User: The target is an OCP N-terminal domain-containing protein from bacteria.

Target sequence: MTYTQTSDPTIREHVQAWQKLDVDQQLALFWFIYKEMGGSITPAAPGASTVSPEIAEGLFNQVKELSHEQQLQVQRDLINKVDTQISREYGSLGDTTKLLFWYRLSQGMDNGTIIPVPSDYQLPSESKALFGRIQGLGFEQQITLFRDYVSPMGTGAKAGAEI

Starting nanobody, numbered sequentially: QVQLVESGGGLVQAGGSLRLSCAASGFIFDISATAWYRQAPGKEREWVAAIISFIGAIKYADSVKGRFTISRDNAKNTVYLQMNSLKPEDTAVYYCYVLSRDSYWGQGTQVTVSA

Computed backbone of the complex, before any changes:
Amino acid sequence: MTYTQTSDPTIREHVQAWQKLDVDQQLALFWFIYKEMGGSITPAAPGASTVSPEIAEGLFNQVKELSHEQQLQVQRDLINKVDTQISREYGSLGDTTKLLFWYRLSQGMDNGTIIPVPSDYQLPSESKALFGRIQGLGFEQQITLFRDYVSPMGTGAKAGAEI
Amino acid sequence: QVQLVESGGGLVQAGGSLRLSCAASGFIFDISATAWYRQAPGKEREWVAAIISFIGAIKYADSVKGRFTISRDNAKNTVYLQMNSLKPEDTAVYYCYVLSRDSYWGQGTQVTVSA
């Protein structure tokens, strides 16, 4: 499976800055972005989705069955491209299914099904600065950024090389 | 190759309604988002409404909340913008946008709201 990345230098710079953060800082930043985006979202209308949720839900259910410690390790393994069964399964997903999977994980963090970010967590200065830059992007840039951040994770996927 | 074609624009009096349509001429793989933008004379293009396709969620700009509704008919591969309670400040060229592996912009359709 190949994954998409934009040529927009602003998006590429922000993705690279995110990826250079310590792995747990990357996860915390993801959560803070999710919480900001969630405040503006209206419930889905019939026919609005173009992605079948069953594939992402199937992978989410595998993670849900793990302990919170194991769930955190799965997330780290995805970012660090550690060769596990879940990382290979994730790597076989299309870009938008990867996005949906992370959205489901974030929903799980919100309700405690997935290991939450501590309620008193404060983003370190570097992550907070990047969060501020991401907040300044237009809607289409933010969605592209999120896709390009999650798409290279896991194992077995290649950047635009096949197909 | 693939083109987005908007239709449904026109002249309408304030308080009236229009329904914009956006149809794709071919298959667009792996859509992440579909949106409407608008551009009034002398102003920058601004975002109006979006479907975040991978979760099926909808987001609106504050200036149109409660008046505009975005929707999609998957059978027709068409995205709509229902615009109610139109105001003169809604006058603009409205553009359909699709984010997939690439970005696709429509040609635009003019909406003019008379006082």

Every structure and effect here is a computed prediction rather than a measurement.

The first candidate is S103→E, at a binder CDR3 serine with no steady target contact. Is it predicted to retain less affinity than the starting design?

Reply: Yes, less. The model cannot place this candidate confidently, so contacts offer no explanation.

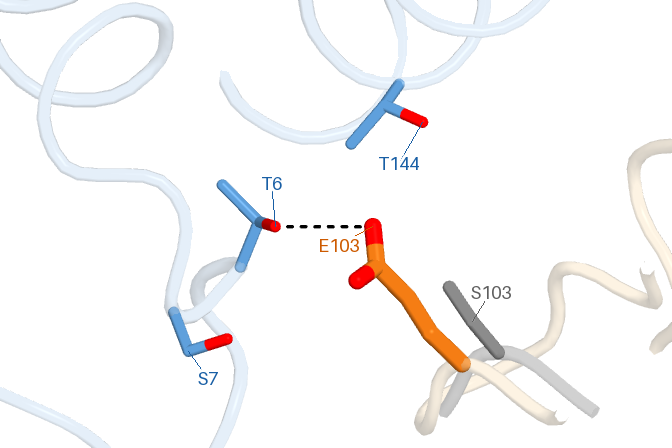
S103→E near target T6, S7 and T144, with the old side chain gray, the new one orange and the target blue. These views use one predicted model apiece and draw its polar contacts as dashes; only those that persist from model to model count as bonds in the text.

User: In CDR2, F54 rests against target T96, L99 and L100, while I58 hydrogen-bonds through its backbone to target T42. Is F54→L/I58→P predicted to favor binding?

Reply: No, it is strongly unfavorable, and its pose is uncertain. Proline lacks a backbone NH and leucine offers less surface, so either could be responsible.

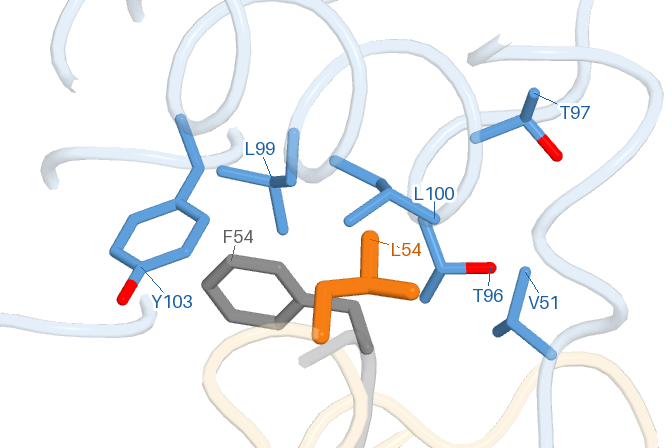
F54→L overlaid on the earlier pose, near target T96, L99 and L100.

User: Binder I51 touches target A48, and G56 grazes the same loop. What does I51→V/G56→D do to predicted affinity?

Reply: It leaves it about the same. Valine keeps the A48 contact, while aspartate meets target S49 and forms a backbone hydrogen bond with A44, for no net gain.

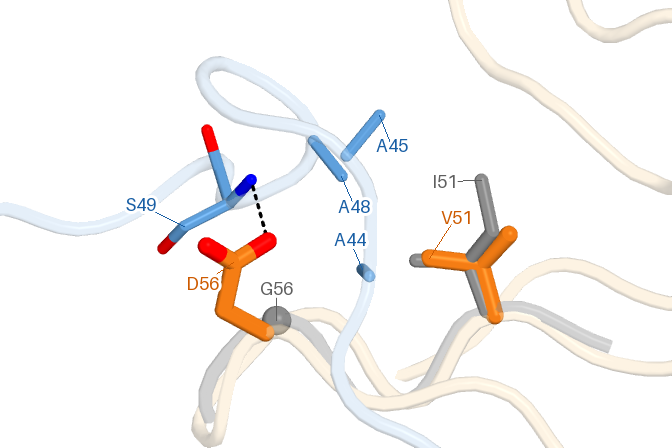
I51→V/G56→D beside target A44, A48 and S49.

User: Binder S53 has backbone hydrogen bonds to target S49 and T50. Would S53→I/G56→E, again replacing that glycine, be expected to bind less well than the incumbent?

Reply: No, about as well. Both new residues touch target S49, and E56 bonds to the A44 backbone. Binder I31, I53 and R72 lose T50, and I51 loses A48, so gains and losses may cancel.

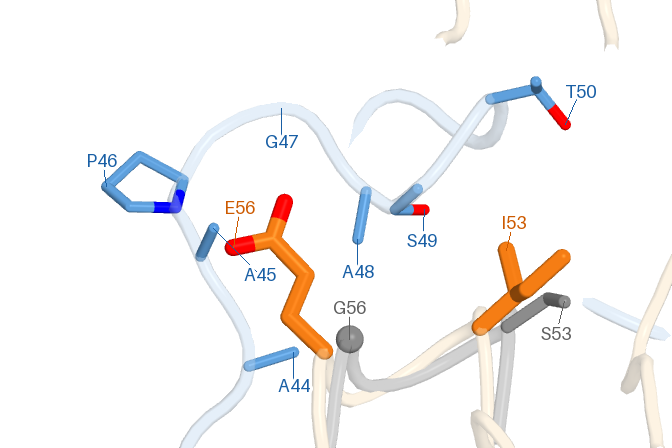
S53→I/G56→E beside target A44, S49 and T50.

User: Binder I55 lies against target I41 and Y103, and A57 against I41. Could I55→M/A57→G give a tighter predicted hold?

Reply: Yes, tighter, and this becomes the incumbent. Methionine keeps both partners, while glycine only skims target residues 41–44. Binder F54 trades target T96 for I143 and K59 reaches I41, though backbone bonds from S53 and I58 are lost. Added flexibility may let CDR2 settle better, but neither mutation is isolated here.

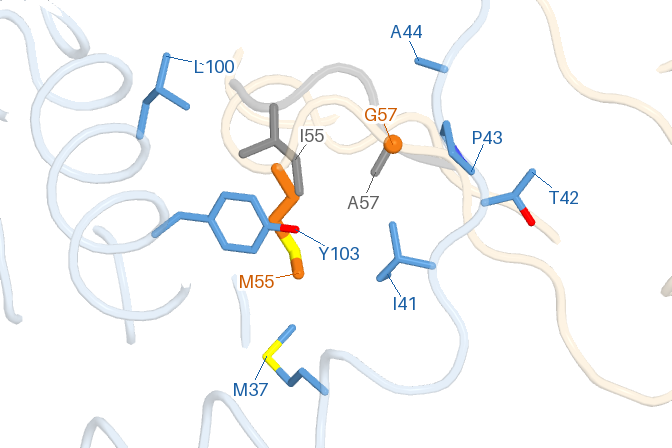
I55→M/A57→G near target I41 and Y103.

User: Binder I58 now touches target A44 and keeps a backbone bond with T42. Is I58→A predicted to retain less affinity?

Reply: No, more, so it is carried forward. Alanine keeps the T42 bond and gives up A44, while binder A33 gains contact with target F139. This position probably matters for its backbone, which a small side chain may help to seat.

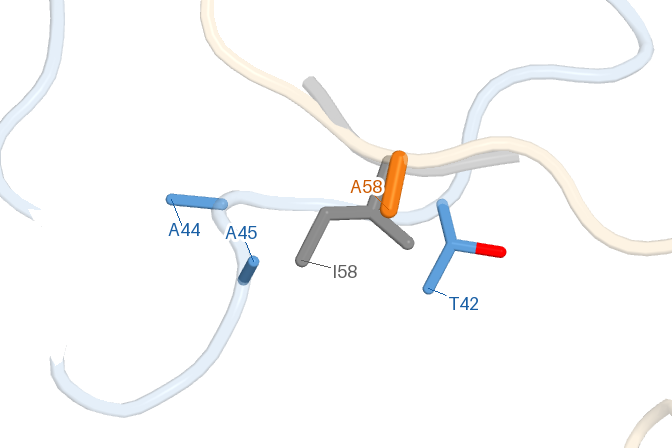
I58→A beside target T42 and A44.

User: Binder S53 now only brushes target T96, and A58 holds the T42 backbone. Is S53→I/A58→T favorable in the prediction?

Reply: No, unfavorable. Isoleucine reaches target S49 and V51, and threonine adds a T42 hydrogen bond and touches A44. Restoring a branched side chain at 58 may be the cost, though the pairing leaves that open.

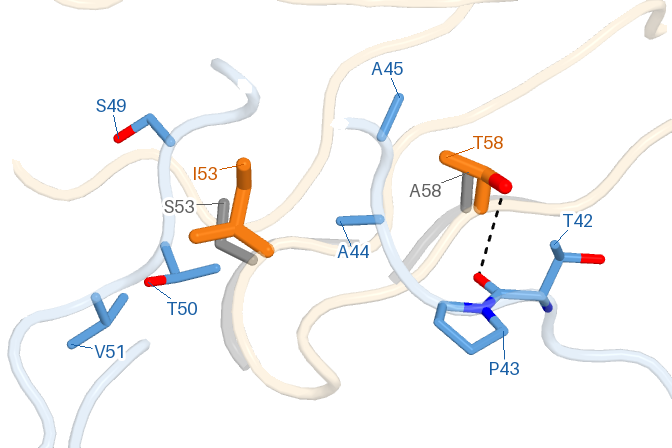
S53→I/A58→T near target T42, A44, S49 and V51.

User: Binder I31 has only slight contact with target T96, as does G56 with A44. What does I31→V/G56→A do to computed affinity?

Reply: It changes little. The new backbones bond to target T50 and A44 respectively, and binder R72 regains T50. These additions apparently bring no net benefit.

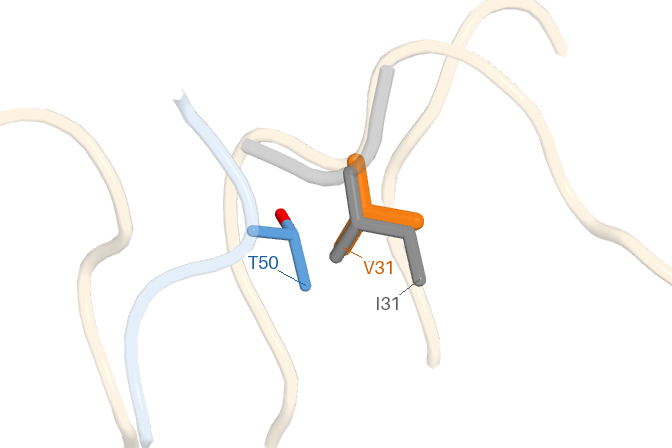
I31→V beside target T50.

User: Binder D30 hydrogen-bonds to target D95 and T96, despite sharing D95's charge, and G57 skims residues 41–44. Would D30→Q/G57→Y be expected to bind less well?

Reply: Yes, far less well. Glutamine keeps bonds to both residues, removes the charge conflict and touches target G94, while tyrosine meets I41. The contacts do not explain the drop, though a large ring at 57 may strain CDR2.

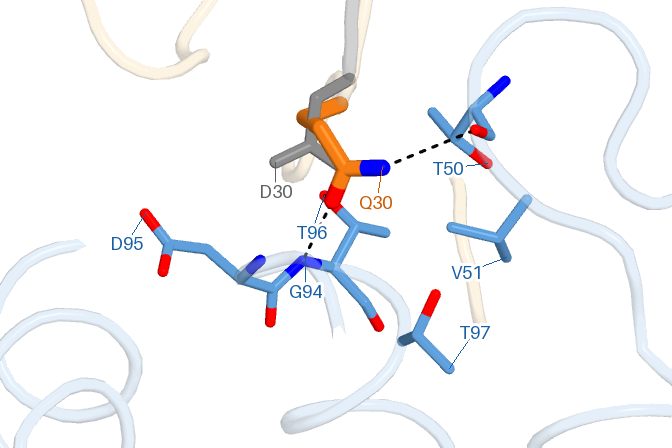
D30→Q near target G94, D95 and T96.

User: Could G57→A alone, replacing that lightly touching glycine, tighten the predicted hold?

Reply: No, it stays similar, and the incumbent keeps glycine. Alanine regains target I41, and binder S53 bonds to T50. This suggests that methionine contributed more than glycine to the earlier I55→M/A57→G gain.

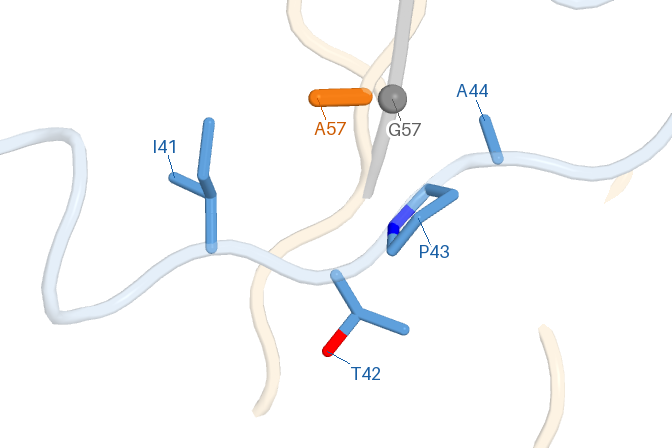
G57→A beside target I41, T42, P43 and A44.

User: Binder Y97 lies against target E140, and G57 still skims the I41 loop. Is G57→N/Y97→E predicted to retain less affinity?

Reply: Yes, much less. Glutamate puts a negative charge beside E140, and asparagine makes only faint contacts. Binder L99 reaches E140, but Y37 stops resting against it, M55 loses target I41, and A58 loses its T42 bond. Repulsion is plausible, though asparagine may also disturb CDR2.

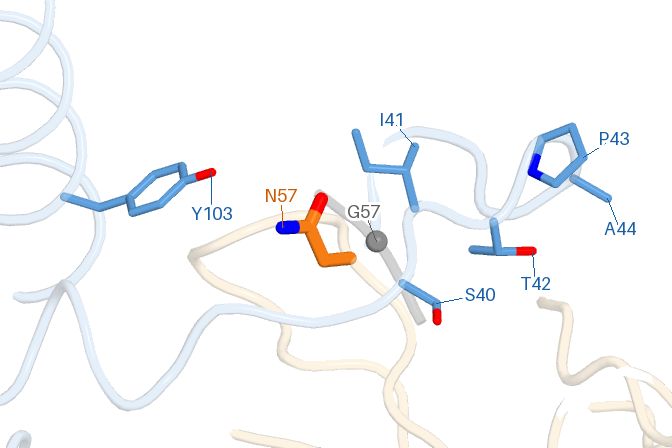
G57→N near target S40, I41, T42 and Y103.

User: Binder F54 sits against target L99, L100 and I143, while R101 hardly reaches T2, T4 and R147. Is F54→M/R101→Y a favorable change in the model?

Reply: No, it is very unfavorable. Methionine keeps target L99 and finds Y103 but loses L100 and I143. Tyrosine touches and hydrogen-bonds to target D95. The hydrophobic patch may need an aromatic ring, although losing the arginine could also matter.

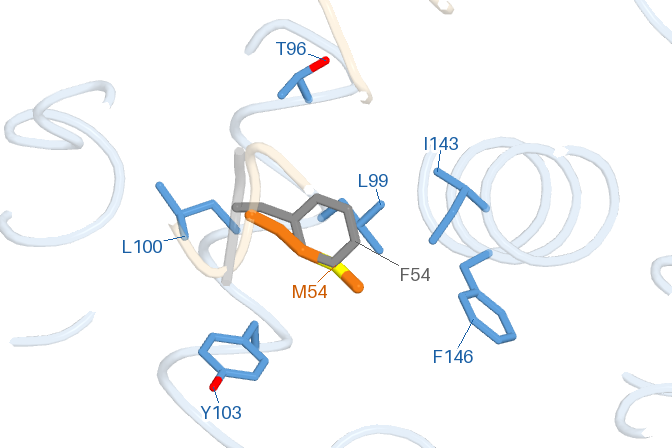
F54→M among target L99, L100, Y103 and I143.

User: Binder A33 touches target F139, and R101 has only those marginal contacts. What does A33→F/R101→Q do to predicted affinity?

Reply: It reduces it sharply. The ring reaches target F139, E140 and I143, but the pose shifts and binder A50 loses F139. Glutamine just grazes target R147. Crowding around F139 seems likely, though this candidate also lacks R101.

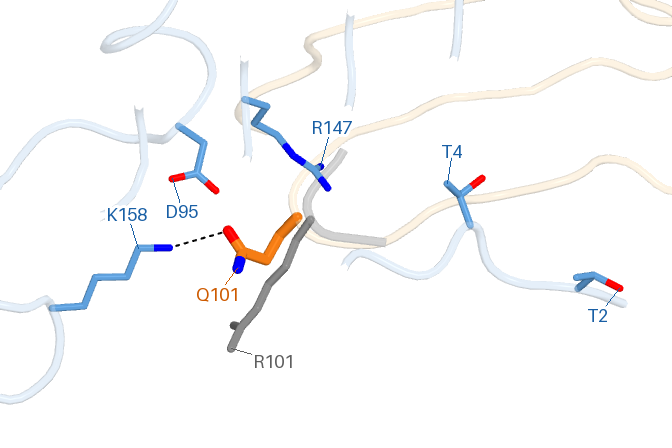
R101→Q near target T2, T4 and R147.

User: Binder S53 brushes target T96, and binder L99 rests on target I143 and T144. Would S53→F/L99→S be expected to bind less well?

Reply: No, better, making it the incumbent. Phenylalanine lies against target S49 and V51, while serine largely withdraws from I143 and T144. Binder D30 gains a salt bridge and backbone bond to target R147, and I31 bonds to T96. The ring may cover the loop well, or the smaller serine may let CDR1 approach R147; their effects are not separated.

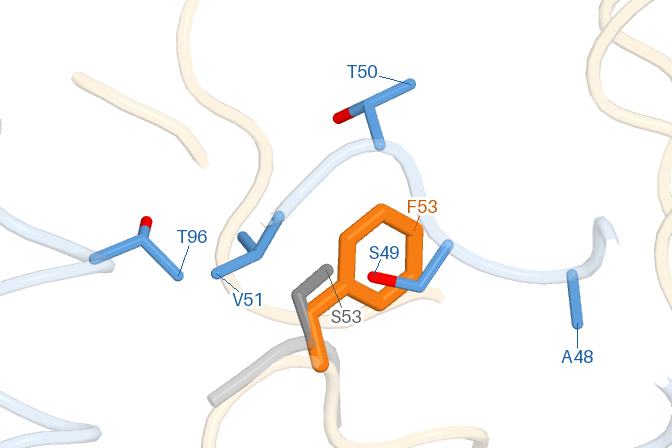
S53→F near target S49, V51 and T96.

User: Binder I51 now has no steady target contact. Could I51→F give a tighter predicted hold?

Reply: No, a similar one, so the incumbent stays. The ring meets target A44, A48 and S49, and binder S32 gains a backbone bond to T96, but F29 loses target I163, perhaps offsetting the gains.

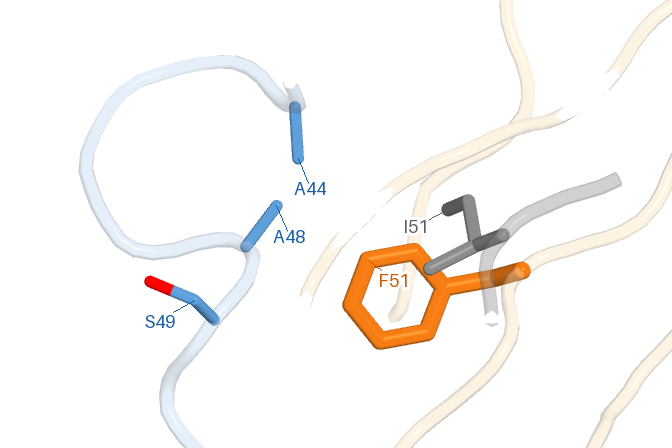
I51→F beside target A44, A48 and S49.

User: Which design is best overall, and what does this target want?

Reply: The best carries S53→F/I55→M/A57→G/I58→A/L99→S. It has a confidently modelled interface and is predicted to bind far better than the start.

Final sequence: QVQLVESGGGLVQAGGSLRLSCAASGFIFDISATAWYRQAPGKEREWVAAIIFFMGGAKYADSVKGRFTISRDNAKNTVYLQMNSLKPEDTAVYYCYVSSRDSYWGQGTQVTVSA

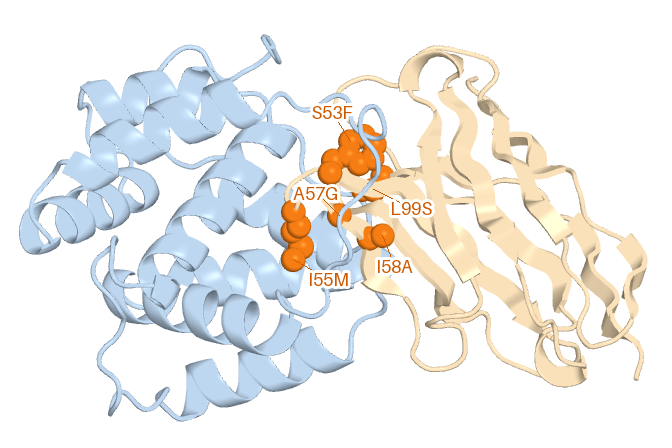
The final complex, with the target pale blue, the binder pale orange and the mutated side chains as orange spheres.

The predictions favor a hydrophobic CDR2: binder F54 against target L99, L100 and I143, M55 against I41 and Y103, and F53, in combination with S99, against S49 and V51. Small residues suit binder 57 and 58, with alanine at 58 preserving the backbone bond to target T42. Binder 51 and 56 tolerate several side chains without gain.

Target F139 is surrounded by binder A33, A35, W47, A50 and I52. Polar contacts complete the site, with binder Y37 and Y97 at target E140, and D30 and S32 at target T96 and R147.

On the evidence of paired mutations, the predictions discourage bulk at binder 33, anything larger than alanine at 57, proline at 58, an acid at 97, and replacing F54 or R101. Glutamate at binder 103 is disfavored on its own. Extra contacts alone do not reliably improve predicted binding.